# Fitting a minibinder to a carboxypeptidase regulatory-like domain

The surface covered by this binder was made largely of loops, with polar and greasy side chains set close together. It belonged to a carboxypeptidase regulatory-like domain-containing protein from Chitinophagaceae, and the binder was an 80-residue miniprotein.

Target sequence: MACSSGKKLHSSVPKQGISGKLLFASGNHMPMVGAPPNDPQPLKGTILVYEPTNLSQVTRMGDAPEYTAIHTRQIASVETDSSGTFSIALPPGAYSLFVKRNDHYYANLFDNNNNIALYTVEEGKLTTVKITVSTTAVY

Starting binder: GPIYEDKSGKRFRFDLEEESPKKYKLILSIDGEPRELIVSKKEDLKSAFENLLNLNRRSPDEKIKEQLREEFRRQKRLIQ

Predicted structure:
């Protein structure tokens, strides 16, 4: 928590919740001989915070890690800044994080029980995450 | 990891990473789009790999699955 005694110390990171970075990478990053590496870029976008969400609780877009509908409850949303950084205060508990795409949702992390992008917030602690959106490229 | 290609031109890659002690990340990339799965114990790696391999309804064909299983075994042996 930053001090606010007349200073511009706002946008402070909360003591409890989730903080992280949103990055974008082209899905066609399989290296070619002689090509330079491509680093993921910061992405200004929207992170959607949902109740814990299982693959059985979404409508999928084919085989991609994208969804047209999420059938659990949305708890919150937060925008990333120009550096791709976001933070949000949340009570202790578990949450699934999705990246908003125009008309659909993206999340490519799973656990061994088919929960999607599930993160835990512990009392008095900040959970740090890194989310990278990868798109399909034409081959 | 190596890139495997099926008859239709679809490309598959598997990578296993140890991000920290007791944090293993399994990554299956299909046409450059990664799906990731994290477990905390080495003993869970095989079941996690099989879950990841069968995550999508249109799973890789059996030839590609076997190539990916051999690669999984190879990468698992490198984690000590």
């Amino acid at each position: 928590m930053a001090c606010s005694s007349g200073k511009k110390l706002h946008s402070s990171v909360p003591k409890q919740g989730i903080s992280g970075k949103l990055l974008f990478a082209s899905g066609n990053h399989m290296p070619m001989v002689g090509a330079p590496p491509n680093d993921p870029q910061p992405l200004k976008g929207t992170i959607l915070v949902y109740e814990p969400t299982n693959l059985s609780q979404v409508t999928r877009m084919g085989d991609a890690p994208e969804y047209t509908a999420i059938h659990t409850r949305q708890i919150a949303s937060v925008e990333t800044d120009s550096s791709g950084t976001f933070s949000i205060a949340l009570p202790p508990g578990a949450y699934s994080l999705f990246v908003k795409r125009n008309d659909h949702y993206y999340a490519n992390l799973f656990d061994n029980n088919n929960n999607i992008a599930l993160y835990t917030v512990e009392e008095g602690k900040l959970t740090t995450v890194k989310i990278t959106v990868s798109t399909t490229a034409v081959y | 990891g190596p890139i495997y290609e099926d008859k239709s031109g679809k490309r598959f890659r598997f990578d296993l990473e140890e991000e920290s002690p007791k944090k293993y990340k399994l990554i299956l990339s299909i046409d450059g789009e990664p799906r990731e799965l994290i477990v905390s114990k080495k003993e869970d790696l095989k079941s996690a790999f099989e879950n990841l391999l069968n995550l999508n309804r249109r799973s890789p064909d059996e030839k590609i699955k076997e190539q990916l299983r051999e690669e999984f075994r190879r990468q698992k042996r490198l984690i000590q």

In the starting design, the binder's fourth strand ran along target residues N108 to N112, while its first helix reached target N112, N114, L55, R60 and D63. Every structure here, and every gain, loss or tie, was computed rather than measured. Each candidate carried substitutions in the binder and was compared with the baseline, the best design up to that point.

## 1. R35A and L37F

Both substitutions fell on the fourth strand. R35 hydrogen-bonded to the backbone of target D63 and rested on F110, while L37 lay against target D111 and N112.

The pair was predicted to weaken binding severely, and the model could not place the binder with confidence. Losing arginine's reach or adding a bulky ring could each have been responsible.

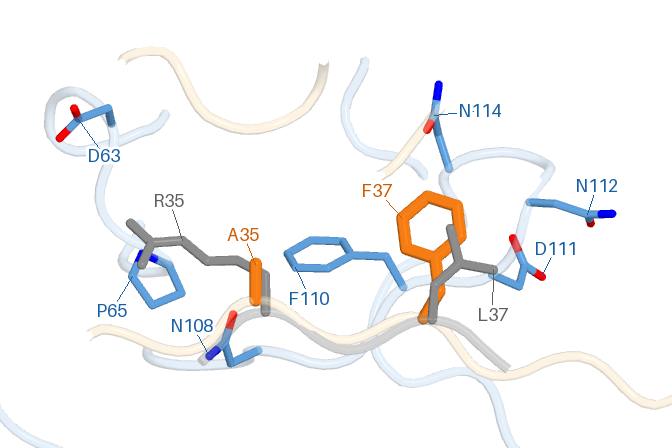
R35A and L37F near target D63, F110, D111 and N112, with old side chains in gray, new ones in orange and target residues in blue. Here and below, any dashes link polar atoms that lie close in one sampled model; the description keeps to bonds found in a majority of the models.

## 2. L37M and A48I

This candidate changed L37, the neighbor of target D111 and N112, together with helix residue A48, which only grazed N112.

It was expected to be a far weaker binder, with no reliable bound arrangement. Isoleucine may have crowded target N112, though the flexible methionine could also have contributed.

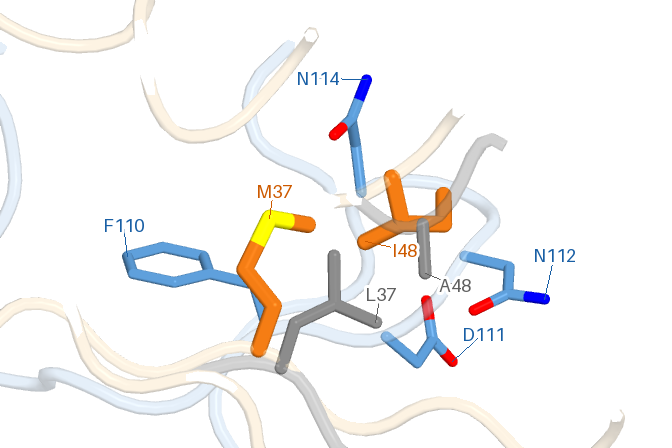
L37M and A48I beside target F110, D111, N112 and N114.

## 3. P34F and I38L

P34 made a backbone hydrogen bond to target N108 and touched S134. Farther along the strand, I38 leaned on target L109.

Predicted binding was essentially unchanged, so the starting design remained the baseline. F34 kept the N108 bond, added a backbone bond to S134 and reached T132. L38 still met L109 and gained backbone pairing with target F110. The extra contacts brought no net benefit.

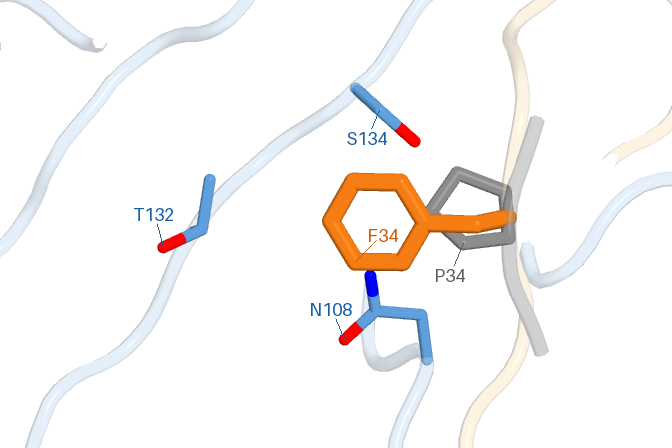
P34F with target N108, T132 and S134.

## 4. E36D

E36 paired its backbone with those of target N108 and F110, as neighboring strands do in a sheet, and lay against L109.

Shortening it was predicted to leave binding about the same, and the change was not kept. D36 made the same contacts, probably because backbone pairing depended little on the length of the acidic side chain.

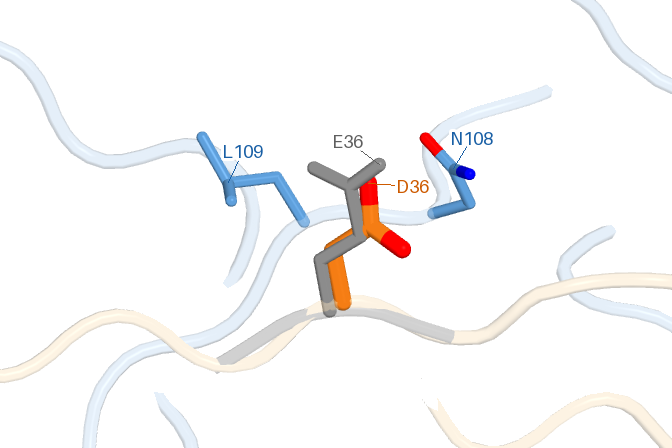
E36D next to target N108 and L109.

## 5. N51S

From the helix, N51 hydrogen-bonded to target N112, including its backbone, and to N114.

Serine was predicted to destabilize the complex greatly, and no dependable pose emerged. An asparagine amide can both donate and accept hydrogen bonds, and the shorter serine probably could not span the same partners.

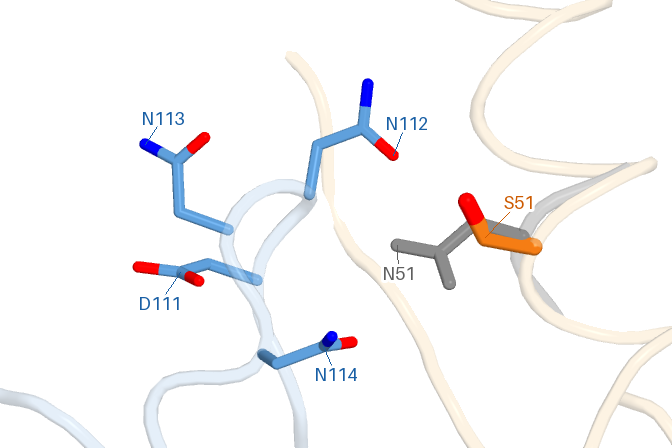
N51S, laid onto the baseline pose, with target D111, N112, N113 and N114.

## 6. G32S and N56H

G32, in a loop, brushed target G27 and M30. N56, on the helix, hydrogen-bonded to target R60 and touched D63.

Together they were predicted to impair binding badly. H56 lay on target F110 without the R60 bond, and S32 just skimmed T136. The lost bond was a plausible cause, but replacing a loop glycine can also strain a turn.

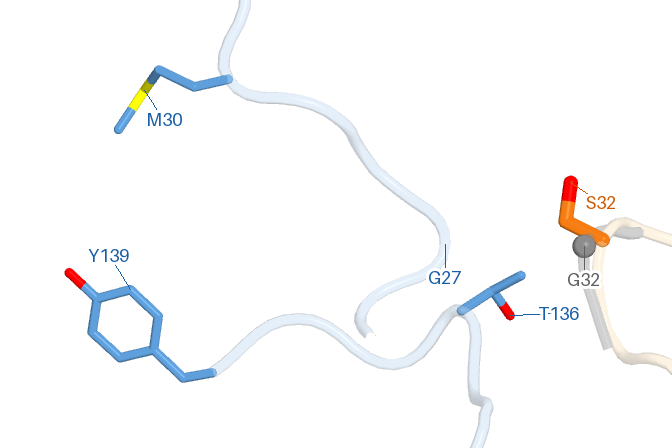
G32S among target G27, M30, T136 and Y139.

## 7. A48G

The methyl group of helix residue A48 made only glancing contact with target N112.

Removing it was predicted to strengthen binding, and A48G entered the baseline. G48 also hardly touched N112, and a salt bridge from binder R58 to target D63 disappeared, so the contacts did not explain the gain. Glycine usually costs a helix stability, but here it may have let the helix settle more comfortably against the target.

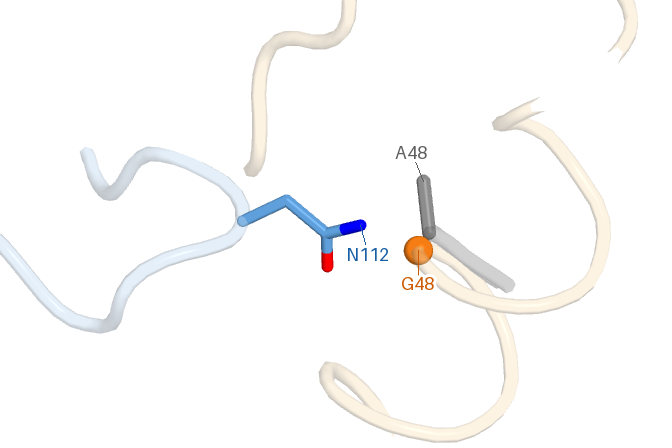
A48G facing target N112.

## 8. S47A

Next door on the helix, S47 hydrogen-bonded to target N112.

Alanine was expected to make a much weaker binder. It kept only a faint contact with N112, and binder N51 lost its bond to that residue's backbone, although L37 gained contact with target F110. The serine hydroxyl apparently helped hold a wider polar network in place.

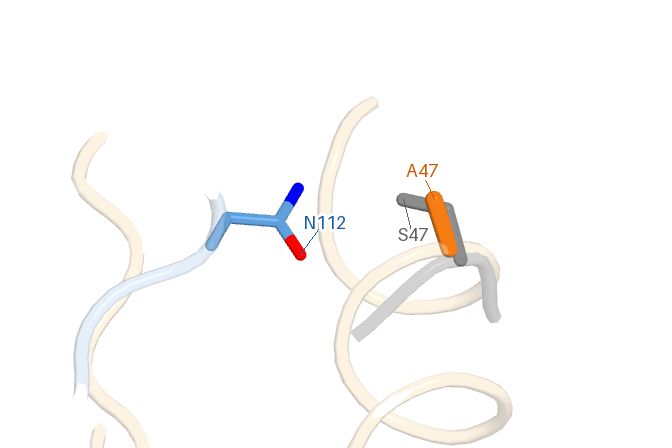
S47A beside target N112.

## 9. G48V

The baseline's G48 sat at the very edge of contact with target N112.

Valine was predicted to destabilize the complex sharply, leaving no trustworthy pose. With glycine preferred to alanine, and isoleucine present in another large loss, the likely explanation was a shortage of room.

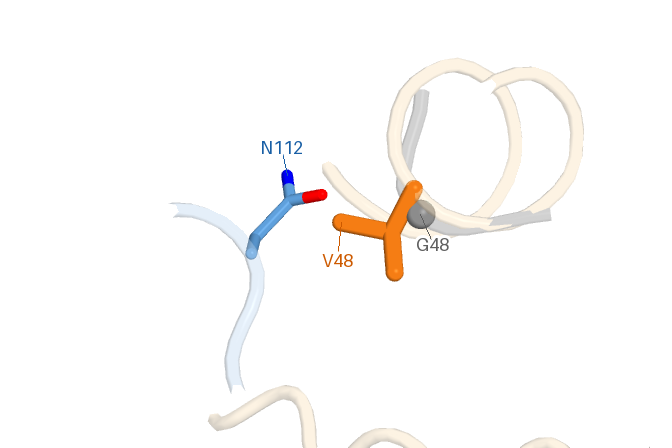
G48V, laid onto the baseline pose, near target N112.

## 10. R35K and R57Y

R35 bonded to the backbone of target D63 and lay on F110. R57, in the loop after the helix, scarcely reached D63.

This combination was predicted to weaken binding. K35 touched target A64, P65 and F110 but lacked the D63 bond, Y57 found no lasting partner, and binder P34 lost its bond to target N108. Positive charge alone may not have replaced arginine's hydrogen-bonding geometry, though the tyrosine's share was unknown.

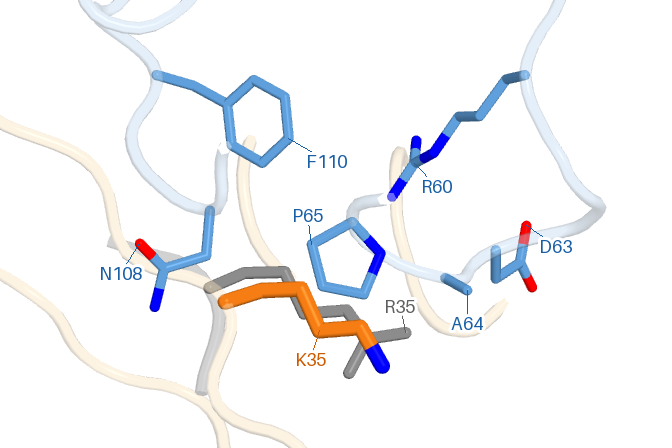
R35K with target R60, D63, A64, P65 and F110.

## 11. R13W and R57I

R13, on the second strand, had no consistent contact with the target, and R57 only brushed target D63.

The candidate was expected to be a stronger binder, and both substitutions joined the baseline. W13 settled on target M30 and P31, while I57 made no persistent contact. Binder L37 traded target N112 for F110, binder L55 reached target N114, N51 lost its bonds to N112, and R35 came near the like-charged target R60. Tryptophan's nonpolar contact might have helped, as might shedding positive charge, but neither substitution was tested alone.

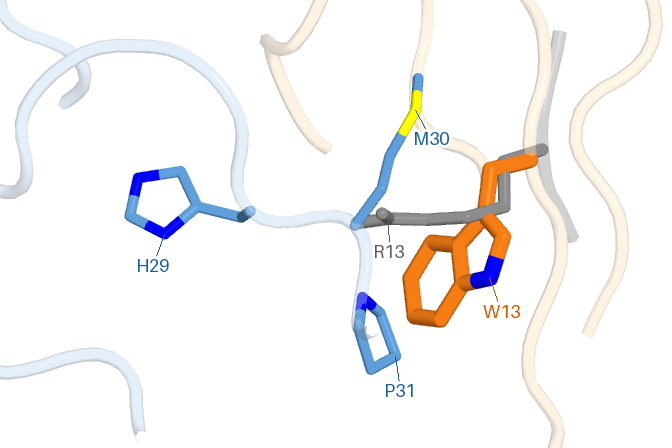
R13W by target H29, M30 and P31.

## 12. P34D

In this baseline, P34 met the target through its backbone bond to N108.

Aspartate made no appreciable difference to predicted binding and was not retained. D34 kept that bond and added others to target H29 and, through its own backbone, S134. The cost of taking a charge out of water may have offset them, or, as the phenylalanine candidate also suggested, this side chain simply mattered little.

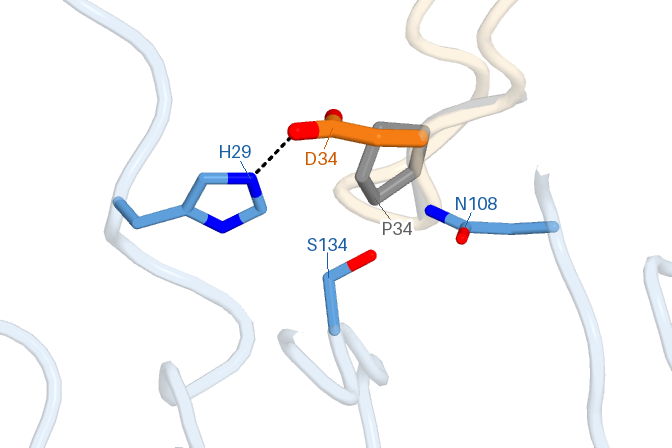
D34, from the P34D substitution, with target H29, N108 and S134.

## 13. E36I

E36 still paired with the backbone of target N108 and F110, with its acidic side chain against L109.

Isoleucine was predicted to stabilize the complex, and it was carried forward. I36 had the same partners, while binder L37 regained contact with target N112 and N51 recovered a hydrogen bond to it. A branched hydrocarbon probably suited the neighboring leucine better than either acid had, and isoleucine's preference for strands may have steadied the pairing.

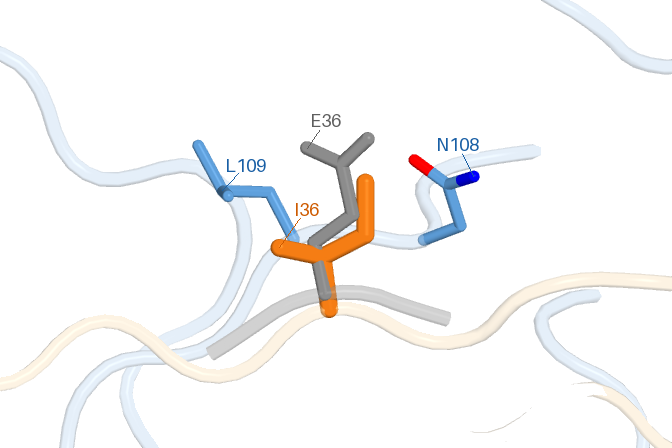
E36I against target N108 and L109.

## 14. L37Y

L37 now nestled against target F110, D111 and N112.

Tyrosine was predicted to impair binding. Y37 held only F110, binder S47 and N51 lost their bonds to target N112, and binder L55 parted from target L55. New contacts from binder I3 and R11 to target M30, and from the I38 backbone to N112, did not compensate. The ring probably disturbed the fit around N112.

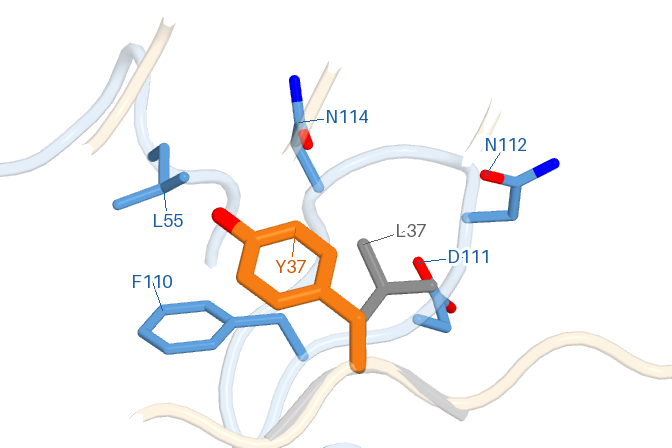
L37Y among target L55, F110, D111, N112 and N114.

## 15. W13R and E33D

By this stage W13 no longer touched the target consistently. E33, on the fourth strand, lay against target P65 and Y106 and hydrogen-bonded to the latter.

The pair was predicted to be roughly neutral for binding, and the baseline stood. R13 made no lasting contact either, D33 kept P65 and the Y106 bond, and binder D31 reached target T136. Unless the effects cancelled, tryptophan was dispensable here and either acid could serve at position 33.

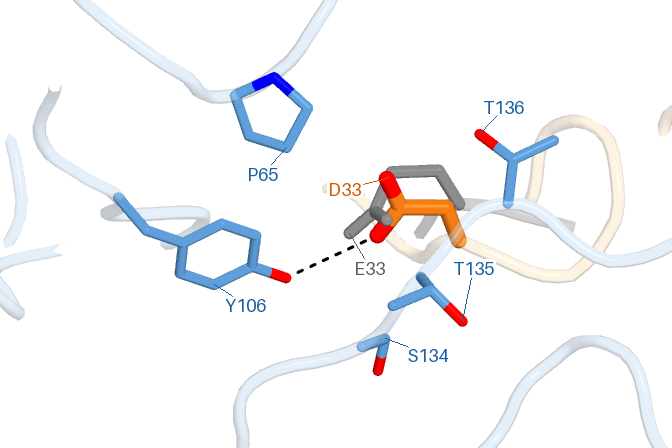
E33D near target P65, Y106 and T136.

## 16. D31M and G48Q

Loop residue D31 had no regular partner on the target, and G48 lightly skirted target N112.

A large drop in binding strength was predicted. M31 only grazed target M30. Q48 pressed on target N112 and bonded to its backbone, as did the backbone of binder I38, but L37, V39 and S47 all lost their hold on that residue. Glutamine seemed to displace the existing network, consistent with crowding at position 48, though D31M could not be excluded.

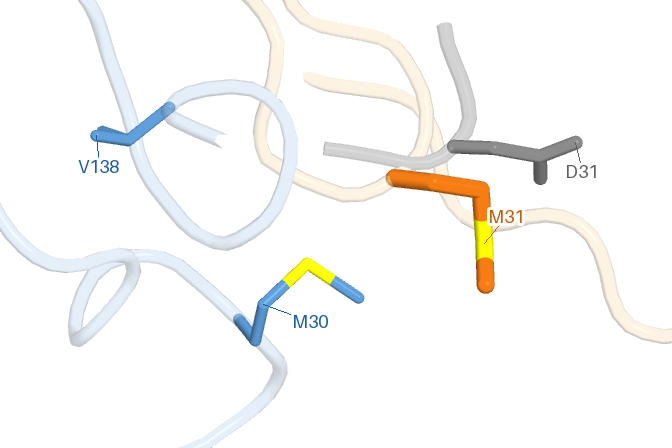
D31M with target M30 and V138.

## 17. I38Y

I38 rested on target L109 and paired its backbone with F110.

This candidate was expected to be a weaker binder. Y38 stayed on L109 but gave up the backbone pairing, and binder L37, V39 and N51 lost their links to target N112. N51 bonded to the backbone of target D111 instead, and binder R11 touched target M30. The ring may have shifted the strand in a way that the smaller leucine had not.

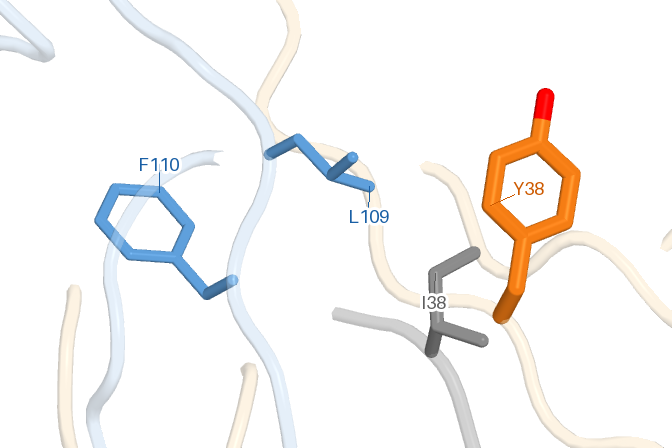
I38Y beside target L109 and F110.

## 18. R11L and R35Y

R11, on the second strand, had no stable target contact. R35 bonded to the backbone of target D63 and covered F110, close to the positive R60.

These substitutions were predicted to weaken binding greatly. L11 reached target M30, and Y35 bonded to the backbone of target D63 and A64, lying on A64 and P65 instead of F110. Binder N56 lost its bond to target R60, and binder L55 lost target L55. Any relief of charge repulsion was apparently outweighed, though the loss could not be assigned to one substitution.

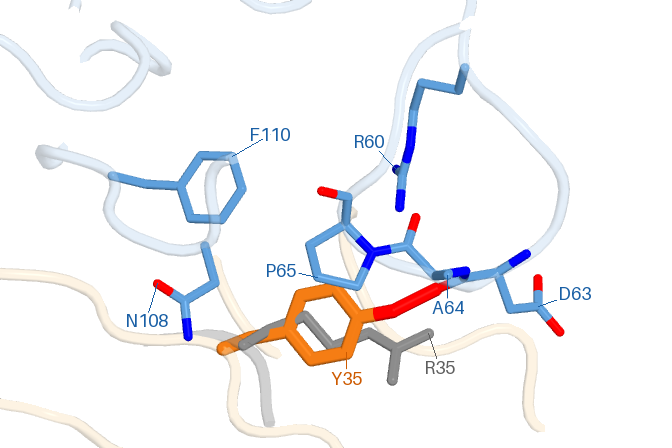
R35Y with target R60, D63, A64, P65 and F110.

## 19. I36F

I36 sat on target L109 while its backbone paired with N108 and F110.

Phenylalanine was predicted to destabilize the complex and was not adopted. F36 kept those contacts and spread onto N108, and binder I3 reached target M30. However, binder P34 and I38 lost their backbone bonds to target N108 and F110, and L37 left N112. Being hydrophobic was evidently not enough, and the ring's bulk probably loosened the strand on either side.

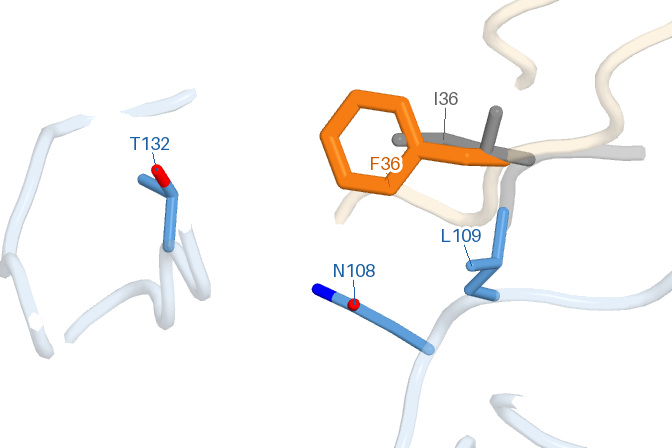
I36F near target N108, L109 and T132.

## The final design

The best design was candidate 13, carrying R13W, E36I, A48G and R57I. It was expected to be a far stronger binder than the starting design, and its interface was modelled with confidence.

Final binder: GPIYEDKSGKRFWFDLEEESPKKYKLILSIDGEPRILIVSKKEDLKSGFENLLNLNIRSPDEKIKEQLREEFRRQKRLIQ

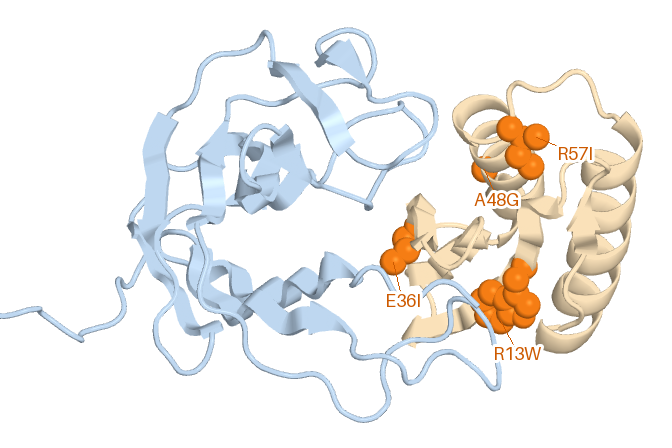
The final complex, with the target in pale blue, the binder in pale orange and the side chains that differ from the start as orange spheres.

## What this target wants from a binder

The predictions favored a strand whose backbone bonded to target N108 and F110 through binder positions 34, 36 and 38, lined with medium-sized aliphatic side chains. Isoleucine did best at 36, leucine at 37, and isoleucine or apparently leucine at 38. Aromatic rings at 36 to 38 were disfavored, whereas position 34 tolerated very different residues.

On the helix, the predictions favored S47 and N51 as hydrogen-bonding partners for target N112, with N51 also reaching N114, and glycine at 48, where larger side chains were best avoided. Binder R35 and N56, serving target D63, F110 and R60, also looked worth keeping, although they were only ever changed in paired substitutions. W13 and I57 helped as a pair without a lasting contact to explain it. Above all, the predictions favored preserving the strand pairing and the fit around target N112 over collecting extra contacts at the rim.